The site on arginine decarboxylase from Alteromonas posed a problem of mixed chemistry. Acidic and basic side chains lay among hydrophobic ones, across a strand and the helices and loops around it, so a nanobody had to cover nonpolar surface without leaving buried polar groups unpaired. All structures and changes in binding described here were computed, and none was measured.

Target sequence: MLVVPYHIEQFKNCILVTLRGDWDMATNIRYLGELSDCLKRRSGKPFHLIVDMRSWQDPKSDSNMRMKSTIRLDRRNQLSELWLEDENSDTGHIVENFFADVSFPLDRTQSLTEFFSLCETKAEPLVVEYIKSWVAQNS

Starting nanobody: QVQLQESGGGLVQPGGSLRLSCAASGTIFINSGMGWYRQAPGKERELVASITSYGHPFYAESVEGRFTISRDNVKNTLYLQMNSLKPEDTAMYYCRDRIFGSWGQGTQVTVSS

Here is the predicted structure of the unmutated complex.
């Protein structure tokens, strides 16, 4: 079965992202390009970015990190970011290189119960129910 | 990087109370979510409570209603008020910076008659 490496969708003021599998640089380039386009199409409307990155591995090579640093995501209207990780997630390099100076909170959890509790701080109940259904489909 | 030092552990009878403190130094405390974790002998380290940089708390089911997490961003200190302690709360308690993943050294809590 072909593993889909990422999916980006929107619901109300939330951008919902699923990341899966062991990525290479080409996948990173496609993903960051699509995310960048998604952010631009919001036309300045505020948003929360909610990422399910369980079973995802981002390459740590210097060339991949240099490539990622040249792609500037438009985060000026970003209200928050929330990551659902698992025990095998290794994302410290992303935090150190891309999130040290942001003006919005980043929350990270490996607990589904905590993840939904955090979603309640960001979104109305209808949106939280949508996110619960979305997470259930991402397995 | 954040350097973390726990204190306030000790021996207490069932039904008793303790207040744990975690002093943070080094990098920025105010932008980080913080958590208290515990590890009993022979068990894996587990999340007890967390609090976001903006003050939203979360509790494990086993401690909800008995424990209260709080933070003082002026003093760069994380707290855990533990009430109605039970023998099963006996563990080494650790604070953790939830952005960069730094751990403290731990403080022992022992609940025994």
């Amino acid at each position: 079965m072909l593993v889909v490496p990422y999916h980006i969708e929107q619901f109300k003021n939330c951008i919902l992202v699923t990341l899966r599998g062991d990525w290479d640089m080409a996948t990173n380039i496609r993903y960051l390009g699509e995310l960048s386009d998604c952010l631009k199409r919001r036309s300045g409307k505020p948003f929360h970015l909610i990422v399910d990155m369980r079973s995802w591995q981002d390459p740590k090579s210097d060339s991949n990190m240099r490539m990622k640093s040249t792609i500037r995501l438009d985060r000026r209207n970003q209200l928050s970011e929330l990551w659902l990780e698992d025990e095998n997630s290794d994302t410290g390099h992303i935090v150190e290189n891309f999130f040290a100076d942001v003006s919005f909170p980043l929350d990270r959890t490996q607990s589904l119960t905590e993840f939904f509790s955090l979603c309640e701080t960001k979104a109305e109940p209808l949106v939280v129910e949508y996110i619960k259904s979305w997470v259930a489909q991402n397995s | 990087q954040v350097q973390l030092q726990e204190s306030g552990g000790g021996l207490v009878q069932p039904g008793g109370s303790l207040r744990l403190s975690c002093a943070a130094s080094g990098t920025i405390f105010i932008n980080s979510g913080m958590g208290w974790y515990r590890q009993a002998p022979g068990k894996e380290r587990e999340l007890v409570a967390s609090i976001t940089s903006y003050g939203h708390p979360f509790y494990a089911e086993s401690v909800e209603g008995r424990f209260t997490i709080s933070r003082d961003n002026v003093k760069n200190t994380l707290y855990l008020q533990m009430n109605s302690l039970k023998p099963e709360d006996t563990a080494m308690y650790y604070c953790r910076d939830r952005i960069f993943g730094s751990w403290g050294q731990g403080t022992q809590v022992t609940v025994s008659s």

Numbering runs sequentially along each chain, with no antibody scheme. Initially, the binder's CDR2 lay mainly against the target helix spanning Thr113 to Lys122. Its CDR3 reached the target's strand at Leu106 and Arg108, and binder Arg98 formed a salt bridge with target Glu114.

The first step was S53L/Y54L/F58T, in CDR2. Ser53 had grazed target Pro105, while Tyr54 had rested on target Pro105 and Thr121 and hydrogen-bonded to Asp107, Thr121 and Lys122. Phe58 had covered target Thr113, Glu114 and Ser117. The modelled interface deteriorated sharply, and the variant could not be placed reliably. Removing two aromatic side chains was a plausible cause.

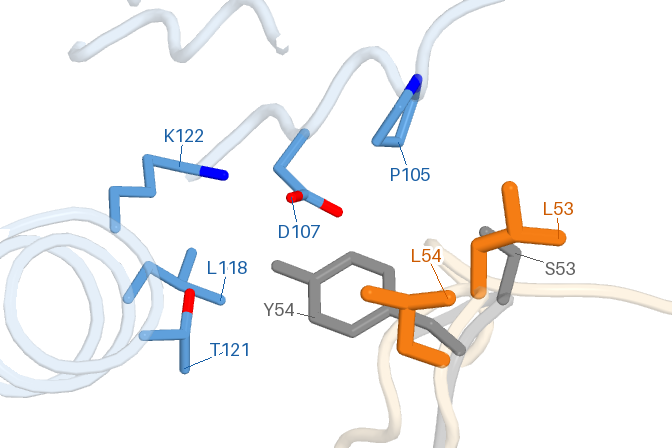
Y54L and S53L laid onto the earlier pose near target Pro105, Asp107 and Thr121, with old side chains gray, new ones orange and target residues blue. These views use one predicted model apiece and draw its polar contacts as dashes; the text counts only contacts that most of the models share.

Again from the starting design, F29Y/G101W changed one position in CDR1 and one in CDR3, neither in steady contact with the target. The modelled interaction got stronger, and this became the best design so far. Trp101 hydrogen-bonded to target Glu85 and lay against Glu85, Arg108, Thr109 and Gln110. Binder Arg96 gained a hydrogen bond to target Gln110, although binder Tyr54 lost those to Thr121 and Lys122. Since Tyr29 stayed out of contact, the new indole was the likelier contributor.

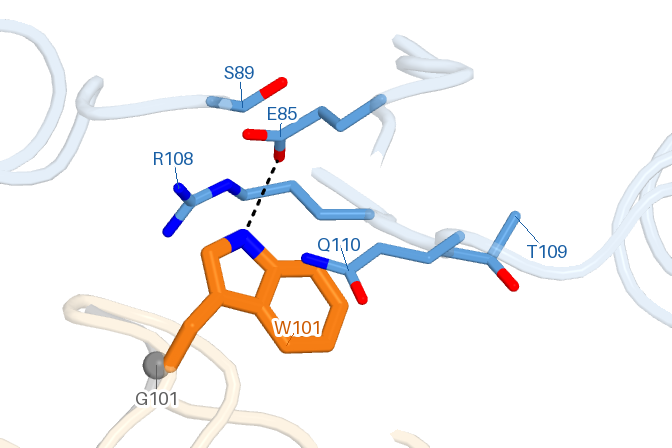
G101W beside target Glu85, Arg108, Thr109 and Gln110, with the old binder laid onto the new pose.

R96N/I99E replaced the arginine bonded to target Gln110 and an isoleucine whose backbone bonded to target Arg108. The result was a much weaker modelled interaction. Glu99 kept the backbone bond, but Asn96 found no steady partner, and binder Phe100 and Trp101 lost some packing. A carboxylate may have been unwelcome near target Glu96, though losing the arginine could also have mattered.

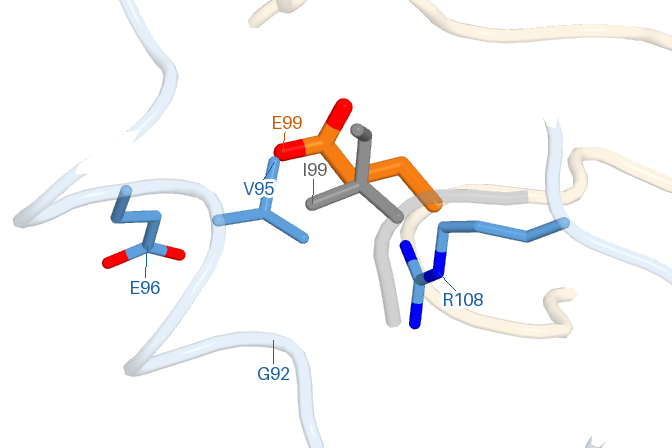
I99E with target Gly92, Val95, Glu96 and Arg108.

Next came I99L/F100Y, where Ile99 had offered only its backbone bond and Phe100 had leaned on target Gly92 and Glu96. The modelled interface improved, and both substitutions were carried forward. Leu99 retained the bond and packed against target Gly92, Val95 and Glu96, while Tyr100 kept the ring's contacts and added a hydrogen bond to target Glu96. Leucine's branch, farther from the backbone, and tyrosine's hydroxyl could each have helped.

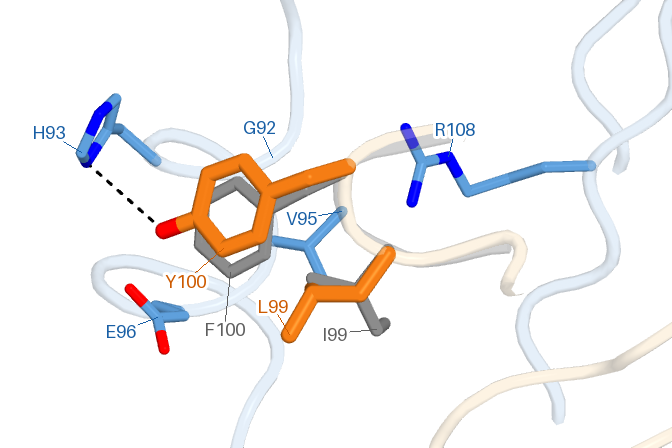
I99L and F100Y with target Gly92, Val95, Glu96 and Arg108.

Y29S/S32G/S50T altered two CDR1 residues without steady contacts and a CDR2 serine that hydrogen-bonded to target Glu114. This step strengthened the modelled interaction and gave the new best design so far. Thr50 kept the bond and also packed against Glu114, Gly32 brushed target Leu106, and Ser29 stayed clear. The pose shifted: binder Asn31 now bonded to the backbones of target Phe99 and Leu106, and binder Tyr54 regained its bond to Thr121, while a few contacts lapsed, including binder Arg96's. A more flexible CDR1 or threonine's extra methyl may have encouraged this fit.

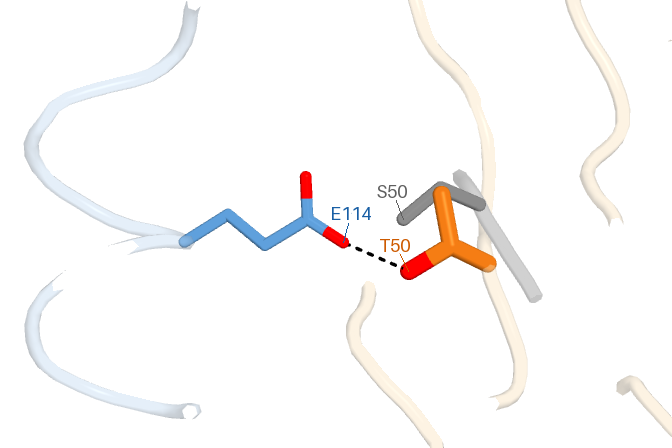
S50T beside target Glu114.

In T52S/S53A/L99I, Thr52 had lightly touched target Asp107 and Leu118, and Ser53 had skimmed target Pro105. Leu99 had by now settled on target Val95 and Leu106. The modelled interface deteriorated greatly. Ser52 remained peripheral and Ala53's backbone bonded to target Asp107, but binder Tyr54 lost its hold on that aspartate, and binder Asn31 its bond to target Phe99. Ile99 no longer reached target Val95, which suggested that branching mattered here, although the CDR2 substitutions might have shared the blame.

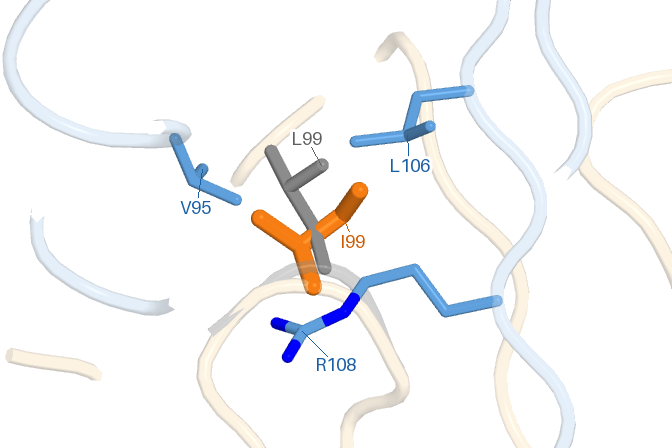
L99I with target Val95, Leu106 and Arg108.

N31D/Y54V exchanged the asparagine bonded to the target's backbone and the tyrosine that engaged target Pro105, Asp107, Thr121 and Lys122. The modelled interaction became far weaker. In a shifted pose, Asp31 had no steady contact and Val54 scarcely reached target Pro105. Aspartate lacks asparagine's side-chain donor, and valine has neither tyrosine's reach nor its hydroxyl, so either loss could have been responsible.

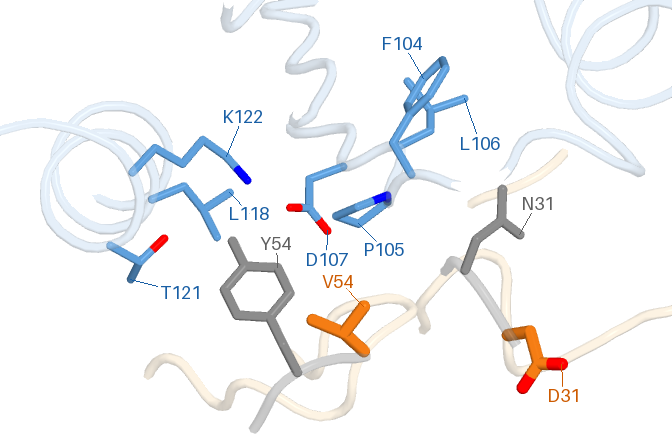
Y54V and N31D with target Pro105, Leu106, Asp107, Thr121 and Lys122.

N31V/Y54W/W101Q changed the same asparagine and tyrosine, along with the tryptophan resting on target Arg108. A large deterioration of the modelled interface followed. Val31 kept the main-chain bond to target Leu106 and packed against Val102 and Phe104, but made no bond to target Phe99. Trp54 covered target Pro105 and Thr121 without hydrogen bonds, and Gln101 still met target Arg108. The new nonpolar contacts apparently did not repay the lost polar ones.

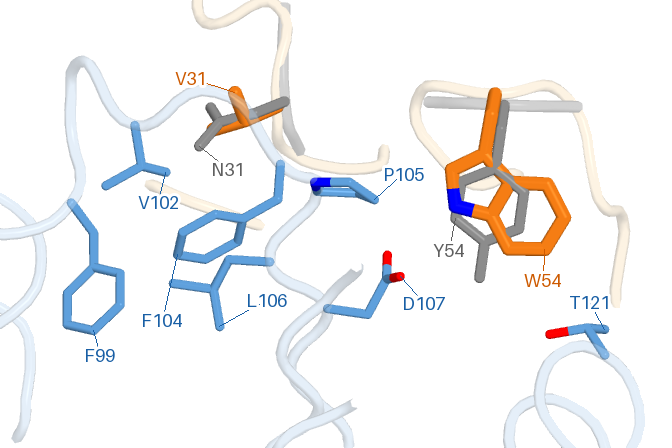
Y54W and N31V with target Phe99, Val102, Phe104, Pro105 and Thr121.

The step F58L/R98A removed the ring over target Thr113, Glu114 and Ser117, and the arginine that paired with target Glu114 and bonded to the backbone of Arg108. The modelled interaction weakened drastically, leaving no trustworthy pose to inspect. Arg98 had linked the target's helix and strand, so its loss was plausibly costly, but the effect could not be separated from that of F58L.

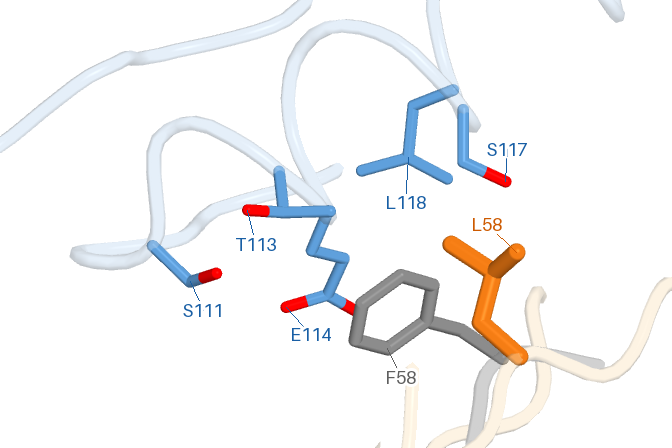
F58L laid onto the earlier pose near target Thr113, Glu114 and Ser117.

T52V/Y54W involved the threonine that just reached target Asp107 and Leu118, and the tyrosine bonded to target Asp107, Thr121 and Lys122. Here the modelled interface deteriorated markedly. Val52 packed against both of its neighbours, and Trp54 preserved the tyrosine's packing but bonded only to target Asp107. Binder Asn31 and His56 lost their bonds to target Leu106 and Ser117, respectively. The bulkier ring may have unsettled this network, despite gains in and beside CDR3.

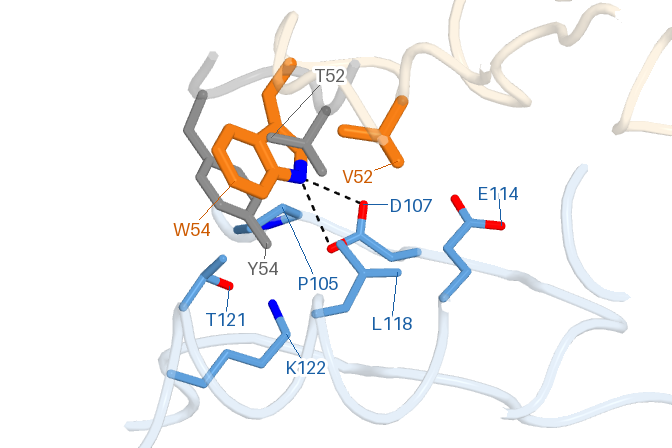
Y54W and T52V with target Pro105, Asp107, Leu118 and Thr121.

L99R/W101R put arginines where leucine had contacted target Val95 and Leu106 and tryptophan had contacted target Arg108. The modelled interaction got much weaker. Arg99 kept its backbone bond and target Val95 but lost Leu106. Arg101 formed a salt bridge with target Glu85, yet also lay against the positive Arg108. Repulsion there, together with the cost of bringing charge onto a hydrophobic patch, probably outweighed the new ion pair.

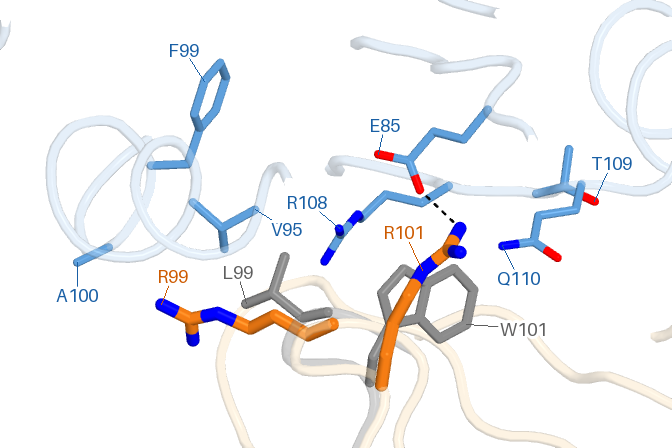
L99R and W101R with target Glu85, Val95 and Arg108.

Before G32T/T50S/F58M, Gly32 had grazed target Leu106, Thr50 had bonded to and packed against target Glu114, and Phe58 had spanned target Thr113, Glu114 and Ser117. The modelled interface deteriorated, though less steeply than in the preceding step. Thr32 made no steady contact, Ser50 kept only the hydrogen bond, and Met58 lay on target Glu114 and Leu118. Binder Asn31 lost its main-chain bond to target Leu106, perhaps because the adjacent glycine had helped position it.

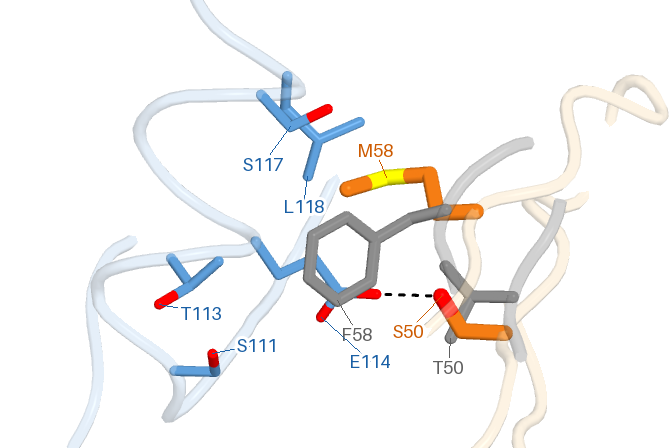
F58M and T50S with target Thr113, Glu114, Ser117 and Leu118.

H56T/F58A shortened two side chains facing the same helix. His56 had bonded to target Ser117 and rested on Thr121, beside Phe58's patch on target Thr113, Glu114 and Ser117. The modelled interaction was far weaker, and no dependable pose emerged. Threonine and alanine were presumably too small to cover the surface that the rings had occupied.

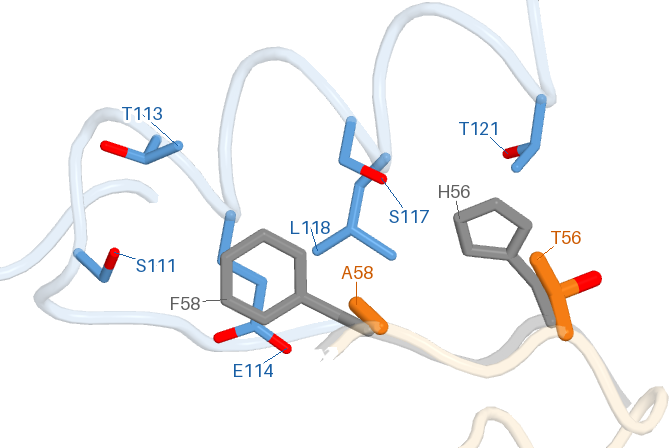
F58A and H56T laid onto the earlier pose near target Thr113, Glu114, Ser117 and Thr121.

F58Y/W101Q added a hydroxyl to the ring on that helix and replaced the indole on target Arg108. The modelled interface deteriorated severely. Tyr58 kept target Thr113 and Glu114 but not Ser117, Gln101 still lay on target Arg108, and binder Tyr54 stopped packing against target Asp107. These modest contact changes did not explain so large a decline.

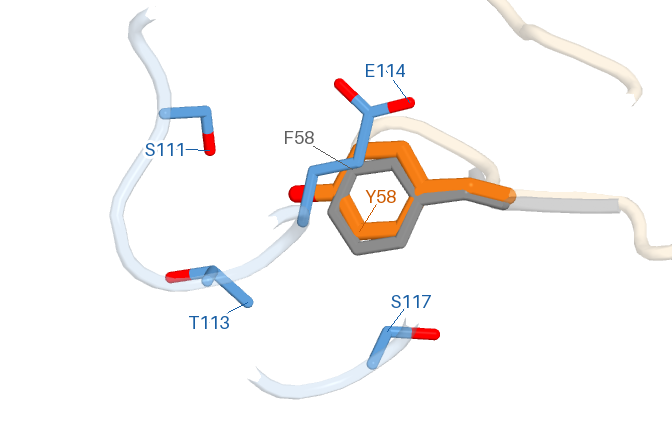
F58Y with target Ser111, Thr113, Glu114 and Ser117.

F58Y/L99I/W101R changed the binder residues resting, respectively, on that target helix, on Val95 and Leu106, and on Arg108. It left the modelled interaction much weaker. Tyr58 retained all of phenylalanine's contacts, but Ile99 again missed target Val95, and Arg101 again paired with target Glu85 while crowding Arg108. These recurring features pointed to CDR3 as a likely cause, without clearing the tyrosine.

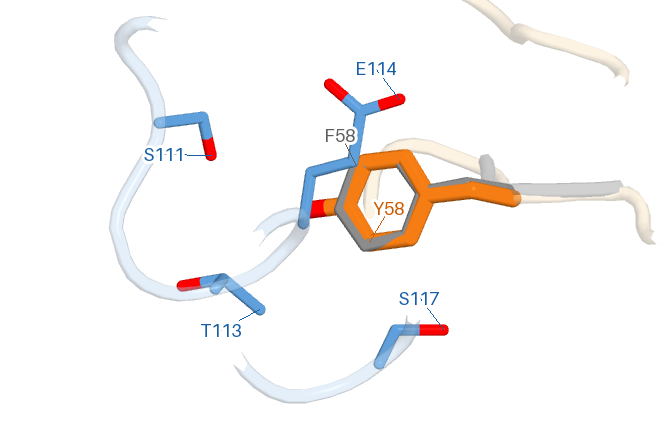
F58Y near target Thr113, Glu114 and Ser117.

The best design overall came from the fifth step and carried F29S/S32G/S50T/I99L/F100Y/G101W relative to the start. Its modelled interaction was far stronger than the starting nanobody's, and its interface was predicted with confidence.

Final nanobody: QVQLQESGGGLVQPGGSLRLSCAASGTISINGGMGWYRQAPGKERELVATITSYGHPFYAESVEGRFTISRDNVKNTLYLQMNSLKPEDTAMYYCRDRLYWSWGQGTQVTVSS

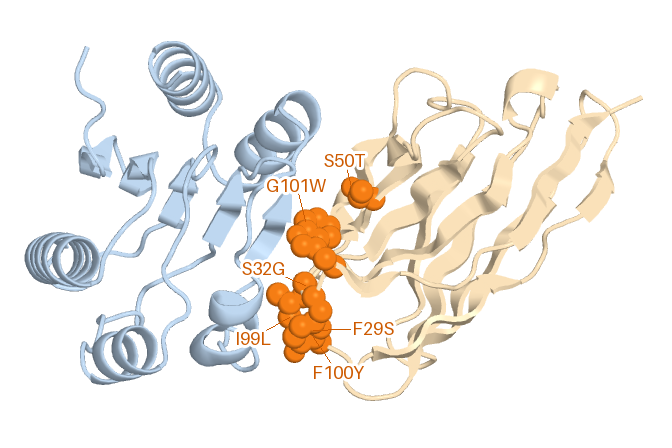
The whole final complex, with the target pale blue, the binder pale orange and side chains that differ from the start as orange spheres.

The predictions favored a binder that engaged both the target's strand and its neighbouring helices. In CDR2, that meant a small hydroxyl-bearing Thr50 at target Glu114, Tyr54 combining packing with hydrogen bonds around target Asp107 and Thr121, and the rings of His56 and Phe58 along the helix. In CDR1, they favored Asn31 bonding to the target's backbone, with glycine beside it. In CDR3, they favored Arg98 paired with target Glu114, Leu99 and Tyr100 on target Val95, and a broad, uncharged Trp101 against target Arg108.

They disfavored variants that replaced binder Asn31, Tyr54 or Phe58, even with similar residues, put a charge or isoleucine at binder position 99, or exchanged Trp101 for glutamine or arginine. Because every step combined substitutions, these preferences for individual positions remained inferences.